# An antibody interface on a PqqD family chaperone

A glutamate sits on a helix of the target, surrounded by polar side chains from one antibody loop. The target is a PqqD family chaperone of lasso peptide biosynthesis from Actinomycetes, possibly just one domain of it, and the binder is an antibody Fv. All structures and binding effects described here are computed predictions, not laboratory measurements.

Target sequence: MKQNDQTGATRFSRASTEYGDVVLDEKKGKYWHLNETATLVLTIFQQGGNHESAVSKLVAEYNVDAATAQVDVTVLYDQLQKVGLI

Starting design: VH: EVQLVESGGGLVQPGGSLRLSCAASGFTFSFASMHWVRQAPGKGLEWVARISDSGTRTRYADSVKGRFTISADTSKNTAYLQMNSLRAEDTAVYYCARPDNDNFDEGIPFHYWGQGTLVTVSS VL: DIQMTQSPSSLSASVGDRVTITCRASQDISHDRINYLAWYQQKPGKAPKLLIYWASSLQSGVPSRFSGSGSGTDFTLTISSLQPEDFATYYCQQLLSYPWTFGQGTKVEIK

This is the structural model for those sequences.
Amino acid sequence: MKQNDQTGATRFSRASTEYGDVVLDEKKGKYWHLNETATLVLTIFQQGGNHESAVSKLVAEYNVDAATAQVDVTVLYDQLQKVGLI
Amino acid sequence: EVQLVESGGGLVQPGGSLRLSCAASGFTFSFASMHWVRQAPGKGLEWVARISDSGTRTRYADSVKGRFTISADTSKNTAYLQMNSLRAEDTAVYYCARPDNDNFDEGIPFHYWGQGTLVTVSS
Amino acid sequence: DIQMTQSPSSLSASVGDRVTITCRASQDISHDRINYLAWYQQKPGKAPKLLIYWASSLQSGVPSRFSGSGSGTDFTLTISSLQPEDFATYYCQQLLSYPWTFGQGTKVEIK
Repeated sequence: MKQNDQTGATRFSRASTEYGDVVLDEKKGKYWHLNETATLVLTIFQQGGNHESAVSKLVAEYNVDAATAQVDVTVLYDQLQKVGLI
Repeated sequence: EVQLVESGGGLVQPGGSLRLSCAASGFTFSFASMHWVRQAPGKGLEWVARISDSGTRTRYADSVKGRFTISADTSKNTAYLQMNSLRAEDTAVYYCARPDNDNFDEGIPFHYWGQGTLVTVSS
Repeated sequence: DIQMTQSPSSLSASVGDRVTITCRASQDISHDRINYLAWYQQKPGKAPKLLIYWASSLQSGVPSRFSGSGSGTDFTLTISSLQPEDFATYYCQQLLSYPWTFGQGTKVEIK
């Protein structure tokens, strides 16, 4: 996420690690470790996408069925919202 | 409920090959890493290999690097361990294992384990 | 690689006893206030069962007589009042860096 405007500054930055991806909340100075699919879905929601966009991306990237992806996106959305990443 | 079922174990000669499967049922497979852990008869647990949730990143114990390949078919909710150039010291029960959900927190231990499948490497 | 050393290798105890098992990592396994250590119970012929994650968090469905403590390199699993069903082998595991090494195990036998 290059720009996410609460004050006009980039709020979230990202790096890959051997364990998955690290997302830094630049405003709060806090970071989270996310796996690859969670990072992809986070990116979609932070860019203004919706559940359908996230499901479609998972189906396309990982060849999983849409029903499985719908459940997984719902769970992940709740987790991301709880911690304030979306 | 999530269930993990290993298959493909058996008796094989040194230098031989064997392919293990780990079939998952439930909705959490596509968002968690999958691991293989082995236990030689009368011995402790040894972590063997990991594949990421996406199926694109892998890690191996030094003892199996270059000989074993972990892979996944997410459309079948199945992970595989291709074991080549087998040695007597590879004799073990092989478990597949995974965290409940590691989307958010790395280093989540293995909540789910299969029943194990026995691999015997003997000349 | 991070080596994990458990102590003792085995012990015998009576039902009702307090049992303590230790686990030492060859280097600090904490990061961001999380201690990346798990404890498992394994009964003969069965897969391991998760008891404790992140050193001290009790897994759902695990009896409250099990507890974990420690930080950095030194960790302890405690069974406050040993029950007959607790006869098993216990393993610690570090989860900070690959390979995710296990301790060698502690066998708990009931007198």

Numbering is sequential along each chain rather than by an antibody scheme, and binder residues are labelled heavy or light. The glutamate is target E36, and the loop around it is CDR-H2. CDR-H1 lies against target T37, L58 and D72, CDR-H3 runs alongside target W32 to N35, and the light chain reaches target Y19 and Y31. Each step mutates the current lead, initially the starting design, and is compared with it.

## CDR-H3 and its neighbouring loops

Step 1 makes heavy N101->S and N103->F. Heavy N101 only grazes target Q79, while heavy N103 hydrogen-bonds to target N35 through both backbone and side chain and rests against A38 and L76. The variant ranks lower and is dropped. It has no reliable pose; a phenyl ring may be too bulky beside target N35, although either mutation could be responsible.

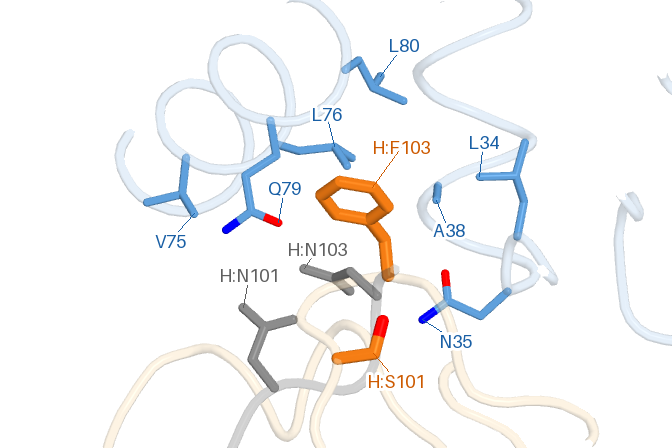
Heavy N101->S and N103->F near target N35, A38, L76 and Q79, with old side chains gray, new ones orange and target residues blue. Only one of the repeated predictions is pictured each time, with dashes for its possible hydrogen bonds; a bond that most other predictions lack is treated as absent in the text.

Step 2 tests light L96->M, at a CDR-L3 position with no persistent target contact. Predicted binding is essentially unchanged, so the current lead stays. Methionine also fails to engage the target, and the loss of packing between heavy E106 and target H33, and between light Y98 and target Y19, appears to cost little.

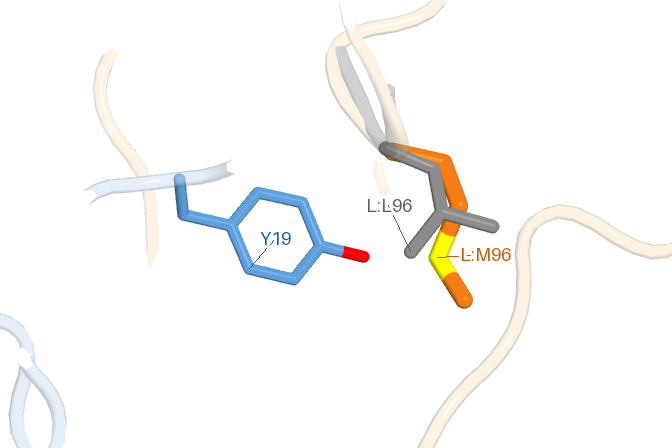
Light L96->M near target Y19, with the old binder superposed on the new pose.

Step 3 pairs heavy R59->K with E106->S. The arginine forms a salt bridge with target E18, and the glutamate lies against target Y19 and H33, hydrogen-bonding to the latter. The variant ranks about level and is not kept. The lysine makes no lasting contact and the serine only brushes target H33, which light W54 now meets. The original contacts seem dispensable, or else the new one compensates.

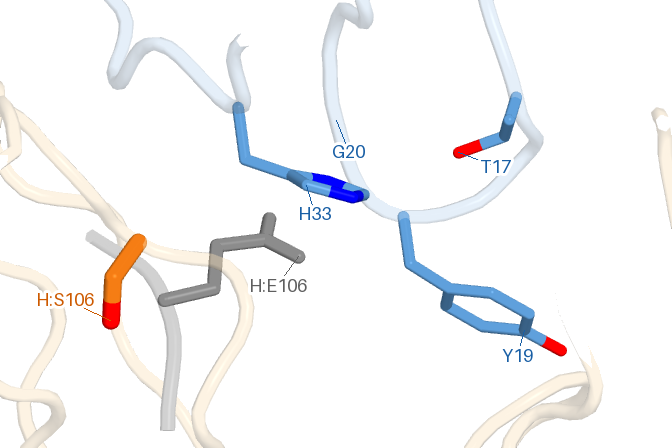
Heavy E106->S beside target Y19 and H33.

Step 4 introduces light H31->W in CDR-L1, where the histidine has no regular contact with the target. The mutation is expected to enhance affinity, and the variant becomes the current lead. Tryptophan lies against target H33, probably because its larger ring spans a gap that histidine cannot. Elsewhere, heavy N103 gains a hydrogen bond to target Q79, and heavy F31 loses touch with target L58.

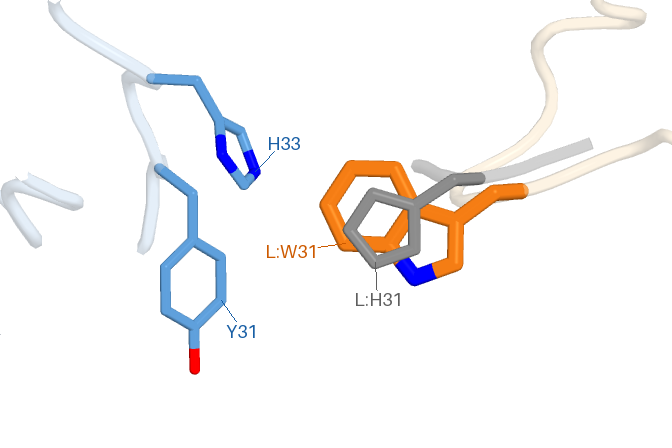
Light H31->W beside target Y31 and H33.

## CDR-H2 and the aromatic residue of CDR-H3

Step 5 combines heavy S52->D and F104->Y. The serine hydrogen-bonds to target E36. The phenylalanine nestles among target W32, L34, L76, Q79 and L80, with a backbone hydrogen bond to H33. The modelled interaction gets much weaker, and the pair is discarded. No dependable pose emerges, and both mutations are suspect: one places a negative charge beside a glutamate, and the other brings a hydroxyl into a largely nonpolar pocket.

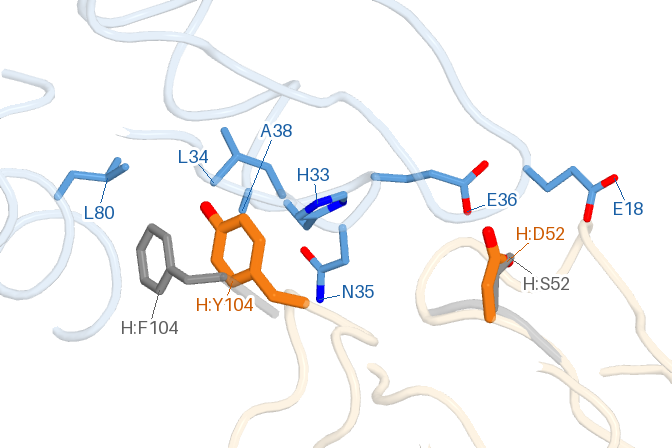
Heavy S52->D and F104->Y near target L34, E36 and L80, with the variant superposed on the earlier pose.

Step 6 makes heavy D53->H alone. The aspartate hydrogen-bonds to target N35 and T37 and to the backbone of E36 and T37, while sitting close to the like charge of E36. This mutation is predicted to diminish binding sharply and is rejected. The variant finds no convincing pose. A small carboxylate is well suited to accepting hydrogen bonds from exposed backbone amides at the start of a helix, a benefit that probably outweighs the nearby repulsion.

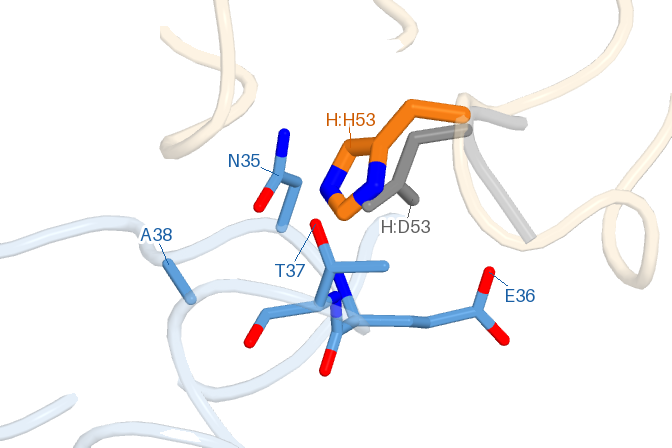
Heavy D53->H near target N35, E36 and T37, with the variant superposed on the earlier pose.

Step 7 brings heavy S52->N and T56->R, replacing residues that both hydrogen-bond to target E36. The modelled interaction gets stronger, and both mutations enter the current lead. Asparagine preserves the hydrogen bond, while arginine forms salt bridges with target E36 and E61. Heavy D102 gains a backbone hydrogen bond to target Y19, and heavy R57 no longer packs against E36. Positive charge plausibly suits this acidic patch, but neither mutation is tested separately.

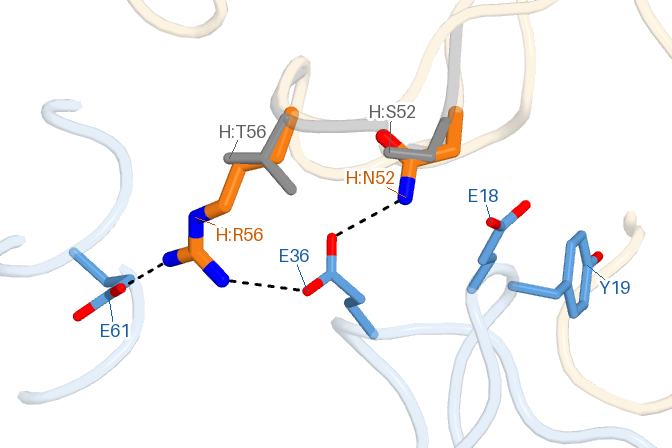
Heavy S52->N and T56->R near target E36 and E61.

Step 8 joins heavy D53->H with F104->I. The aspartate holds its network around target N35 to T37, and the phenylalanine contacts target W32, L34, Q79, L80, V83 and L85. The variant ranks far lower and is set aside. Its pose is unresolved. Since the histidine alone is so damaging in step 6, this says little about isoleucine in the pocket.

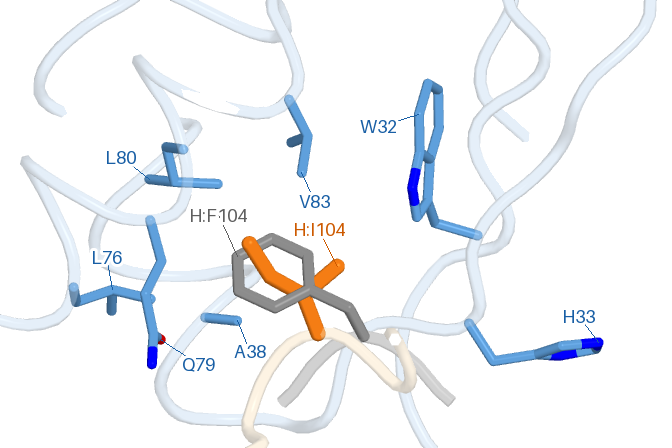
Heavy F104->I among target W32, L76, Q79, L80 and V83.

## CDR-L1 and the heavy chain loops

Step 9 tries light D32->Y, where the aspartate now just skims target Y31. The change is expected to reduce affinity greatly, so the aspartate stays. The tyrosine does lie against target Y31, with a backbone hydrogen bond to it, and light W31 reaches target V22. However, heavy F29 loses target V75, heavy T74 loses its packing against target Y62, and heavy D102 loses its bond to target Y19. A closer fit at this edge may pull the heavy chain out of its best position.

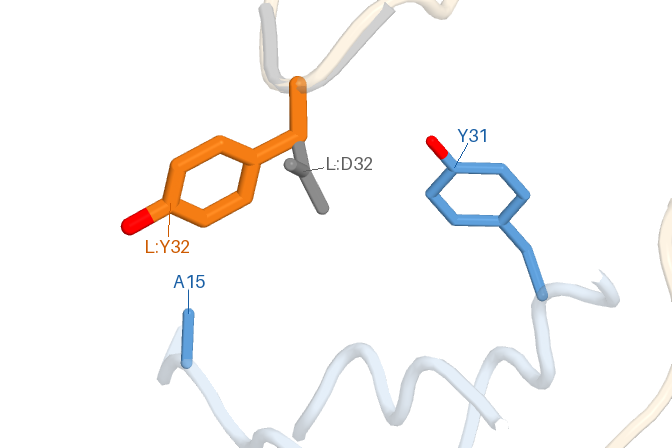
Light D32->Y near target A15 and Y31, with the old binder superposed on the new pose.

Step 10 makes heavy S54->R and D102->I. The serine hydrogen-bonds to target E36 and touches Y62, and the aspartate hydrogen-bonds to target Y19. Ranking far lower, the pair is not adopted. The arginine forms a salt bridge with target E61 and the isoleucine meets target Q79, but the binder shifts, breaking the hydrogen bonds from heavy D53 to target N35 and from heavy N101 to target Q79. The new contacts apparently cannot repay that disruption, whichever mutation causes it.

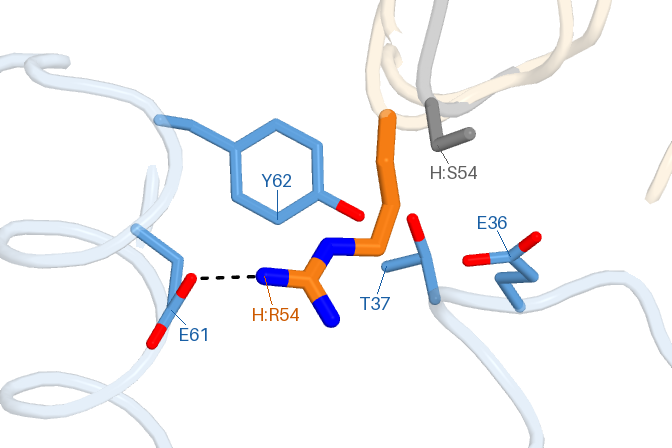
Heavy S54->R beside target E36, E61 and Y62.

Step 11 couples heavy S54->P with F104->Y, changing the serine beside target E36 and Y62 and the phenylalanine in the pocket by target W32 and L34. Predicted binding diminishes steeply, and the current lead stands. No trustworthy pose is found. Proline lacks serine's hydrogen-bond donors and constrains the loop, while tyrosine may again suit the pocket poorly; their effects cannot be separated.

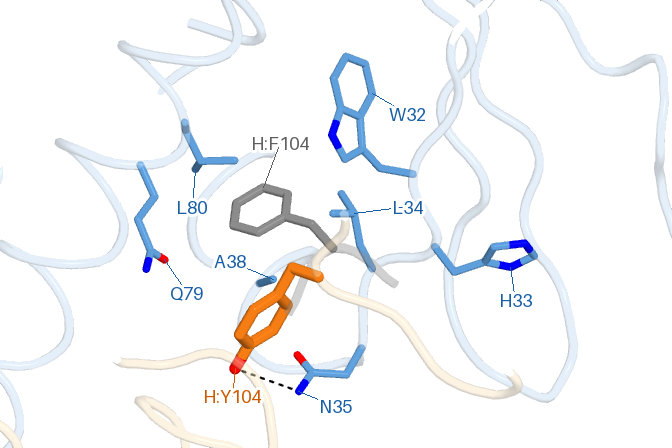
Heavy F104->Y among target W32, L34, Q79 and L80.

Step 12 tests light W31->Y and D32->I. The tryptophan rests against target Y31 and H33, while the aspartate makes only glancing contact with target Y31. The modelled interaction becomes far weaker, and neither mutation is kept. The new tyrosine merely brushes target A15 to T17, and the isoleucine engages target Y31 much as tyrosine does in step 9. Other light chain residues gain contacts, but heavy T74 loses target Y62 and heavy N101 loses target Q79, suggesting a similar trade between the chains.

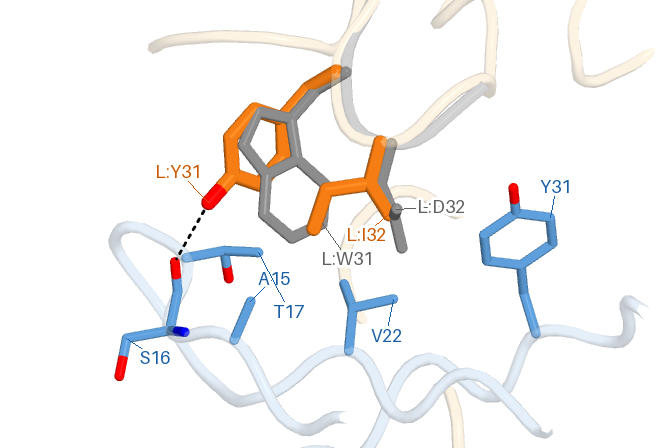
Light W31->Y and D32->I near target A15, S16, T17 and Y31, with the old binder superposed on the new pose.

## CDR-H1 and the loops beside it

Step 13 introduces heavy F29->I and N103->S. The phenylalanine lies against target D72, V75 and L76. The asparagine hydrogen-bonds to target N35 and Q79 and touches A38 and L76. Together the mutations are predicted to boost binding, and both pass into the current lead. Isoleucine retains only target L76, and serine only the backbone bond with target N35. Heavy F31 gains a backbone hydrogen bond to target D72, while heavy R59 loses its salt bridge to target E18. Smaller side chains may let CDR-H1 settle more closely, though neither mutation can be credited alone.

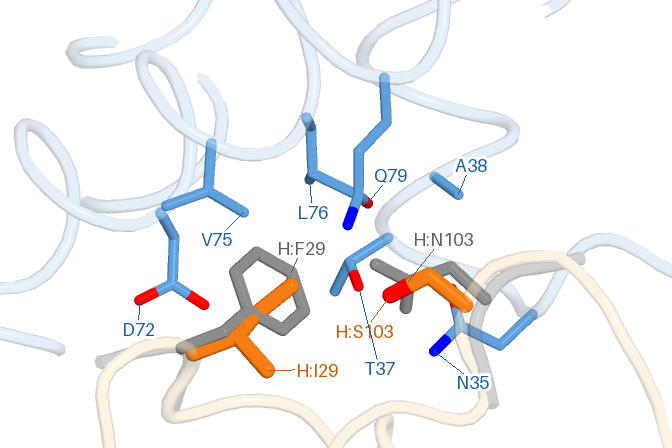
Heavy F29->I and N103->S near target N35, D72, V75 and L76.

Step 14 pairs heavy D53->R with D102->Q. The first aspartate bonds to target N35 to T37, whereas the second now only grazes target H33 and N35. The pair is expected to reduce affinity severely and is abandoned. There is no credible pose. Arginine complements the charge of target E36 but cannot accept hydrogen bonds as aspartate does, which is the likelier explanation, although the glutamine may contribute.

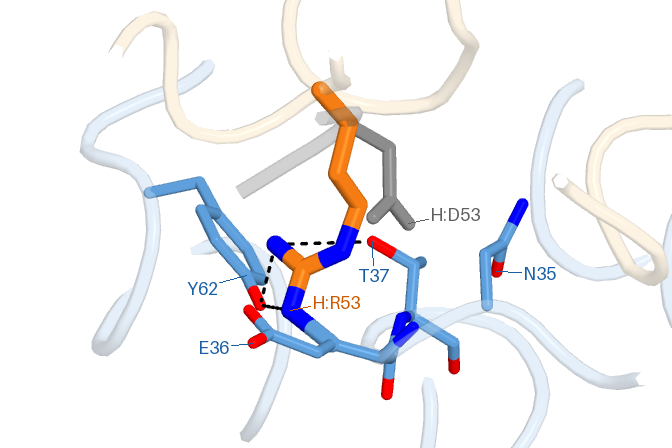
Heavy D53->R near target N35, E36, T37 and Y62.

Step 15 makes heavy F31->Y. The phenylalanine sits among target T37, L58, Y62, V64 and D72. This variant ranks far lower, so phenylalanine remains. Tyrosine hydrogen-bonds to target D72 but no longer reaches L58 or V64, and heavy S30 loses its backbone bond to target D72. The hydroxyl probably keeps the ring from seating in the nonpolar part of this pocket.

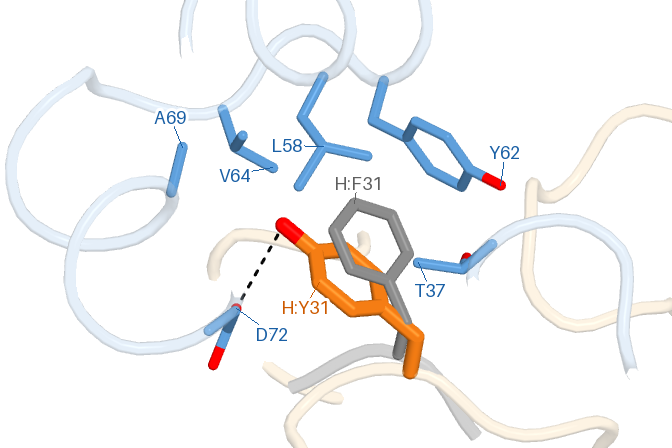
Heavy F31->Y among target T37, L58, Y62, V64 and D72.

Step 16 combines heavy D105->L and E106->S. The aspartate makes a backbone hydrogen bond with target H33, and the glutamate rests against target Y19. The modelled interaction weakens greatly, and the variant is dropped. Its pose is uncertain. The serine is tolerated in step 3, albeit in a different background, so suspicion leans toward the leucine, which might reshape the loop. The contacts do not settle the matter.

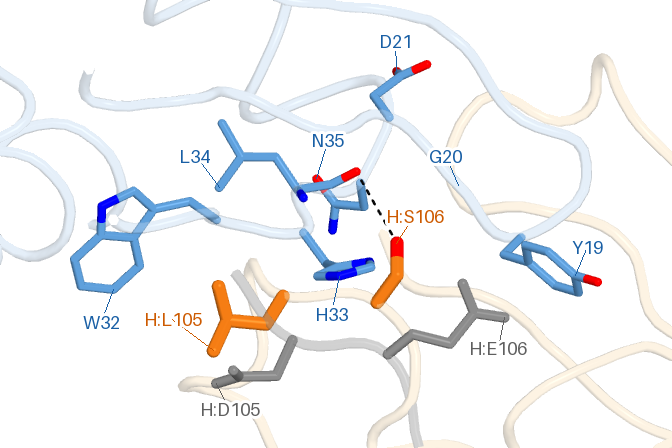
Heavy D105->L and E106->S near target Y19, W32 and H33.

Step 17 puts heavy E106->S together with light D32->Y. The glutamate touches target Y19, and the aspartate now has no consistent target contact. The combination is predicted to diminish binding heavily and is not carried forward. The serine loses contact, the tyrosine again makes a backbone hydrogen bond to target Y31, and the binder shifts. Heavy F31 loses target L58 and its bond to D72, and heavy T74 loses its packing against target Y62. The resemblance to step 9 points to the tyrosine as the likely cause.

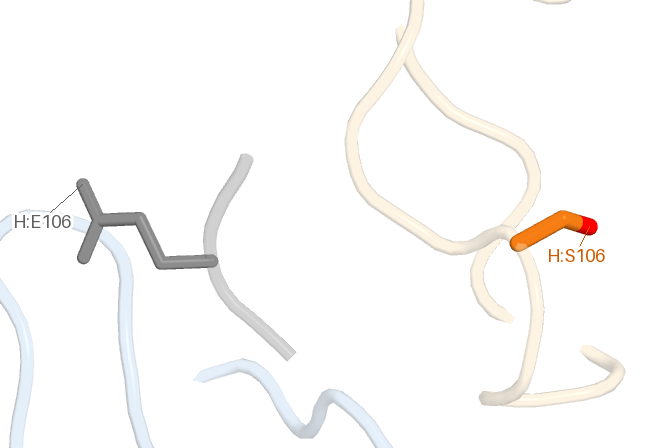
Heavy E106->S, with the old binder superposed on the new pose and no target residue near enough to draw.

## The interface as a whole

The best design is the lead from step 13, carrying heavy F29->I, S52->N, T56->R and N103->S, plus light H31->W. It ranks far higher than the starting design, and its interface is predicted with moderate confidence.

Final design: VH: EVQLVESGGGLVQPGGSLRLSCAASGFTISFASMHWVRQAPGKGLEWVARINDSGRRTRYADSVKGRFTISADTSKNTAYLQMNSLRAEDTAVYYCARPDNDSFDEGIPFHYWGQGTLVTVSS VL: DIQMTQSPSSLSASVGDRVTITCRASQDISWDRINYLAWYQQKPGKAPKLLIYWASSLQSGVPSRFSGSGSGTDFTLTISSLQPEDFATYYCQQLLSYPWTFGQGTKVEIK

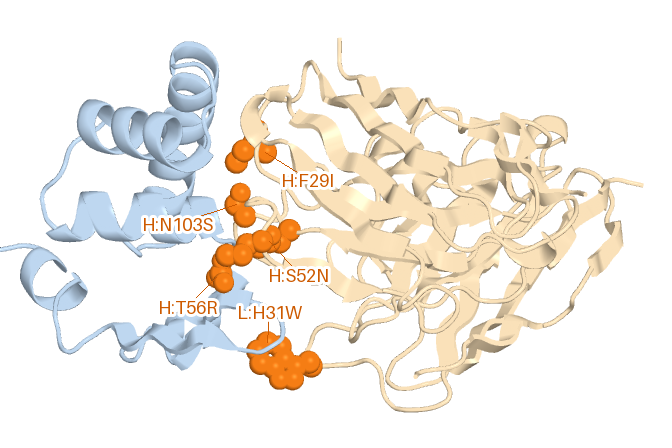
The final complex, with the target pale blue, the binder pale orange and side chains that differ from the start as orange spheres.

Around target E36, the predictions favor hydrogen-bonding and positive side chains in particular places: asparagine at heavy 52, serine at heavy 54, and arginines at heavy 56 and 57. Heavy 53 is best left as aspartate, bonded to target N35 to T37, despite the neighbouring negative charge.

They also favor phenylalanine in both nonpolar pockets: heavy F31 by target L58, Y62 and V64, and heavy F104 by target W32, L34, L80 and V83. The evidence is firmer for heavy F31, since heavy F104 is never changed alone. The smaller heavy I29 and S103 do well as a pair, with CDR-H3 keeping its backbone bonds to target H33 and N35, and light W31 supplies a broad ring against target Y31 and H33.

The predictions argue against replacing heavy D53, adding a hydroxyl to either pocket ring, or putting a bulky, less polar residue at light 32. On this target, a new local contact tends to be a poor exchange when it unseats the heavy chain elsewhere.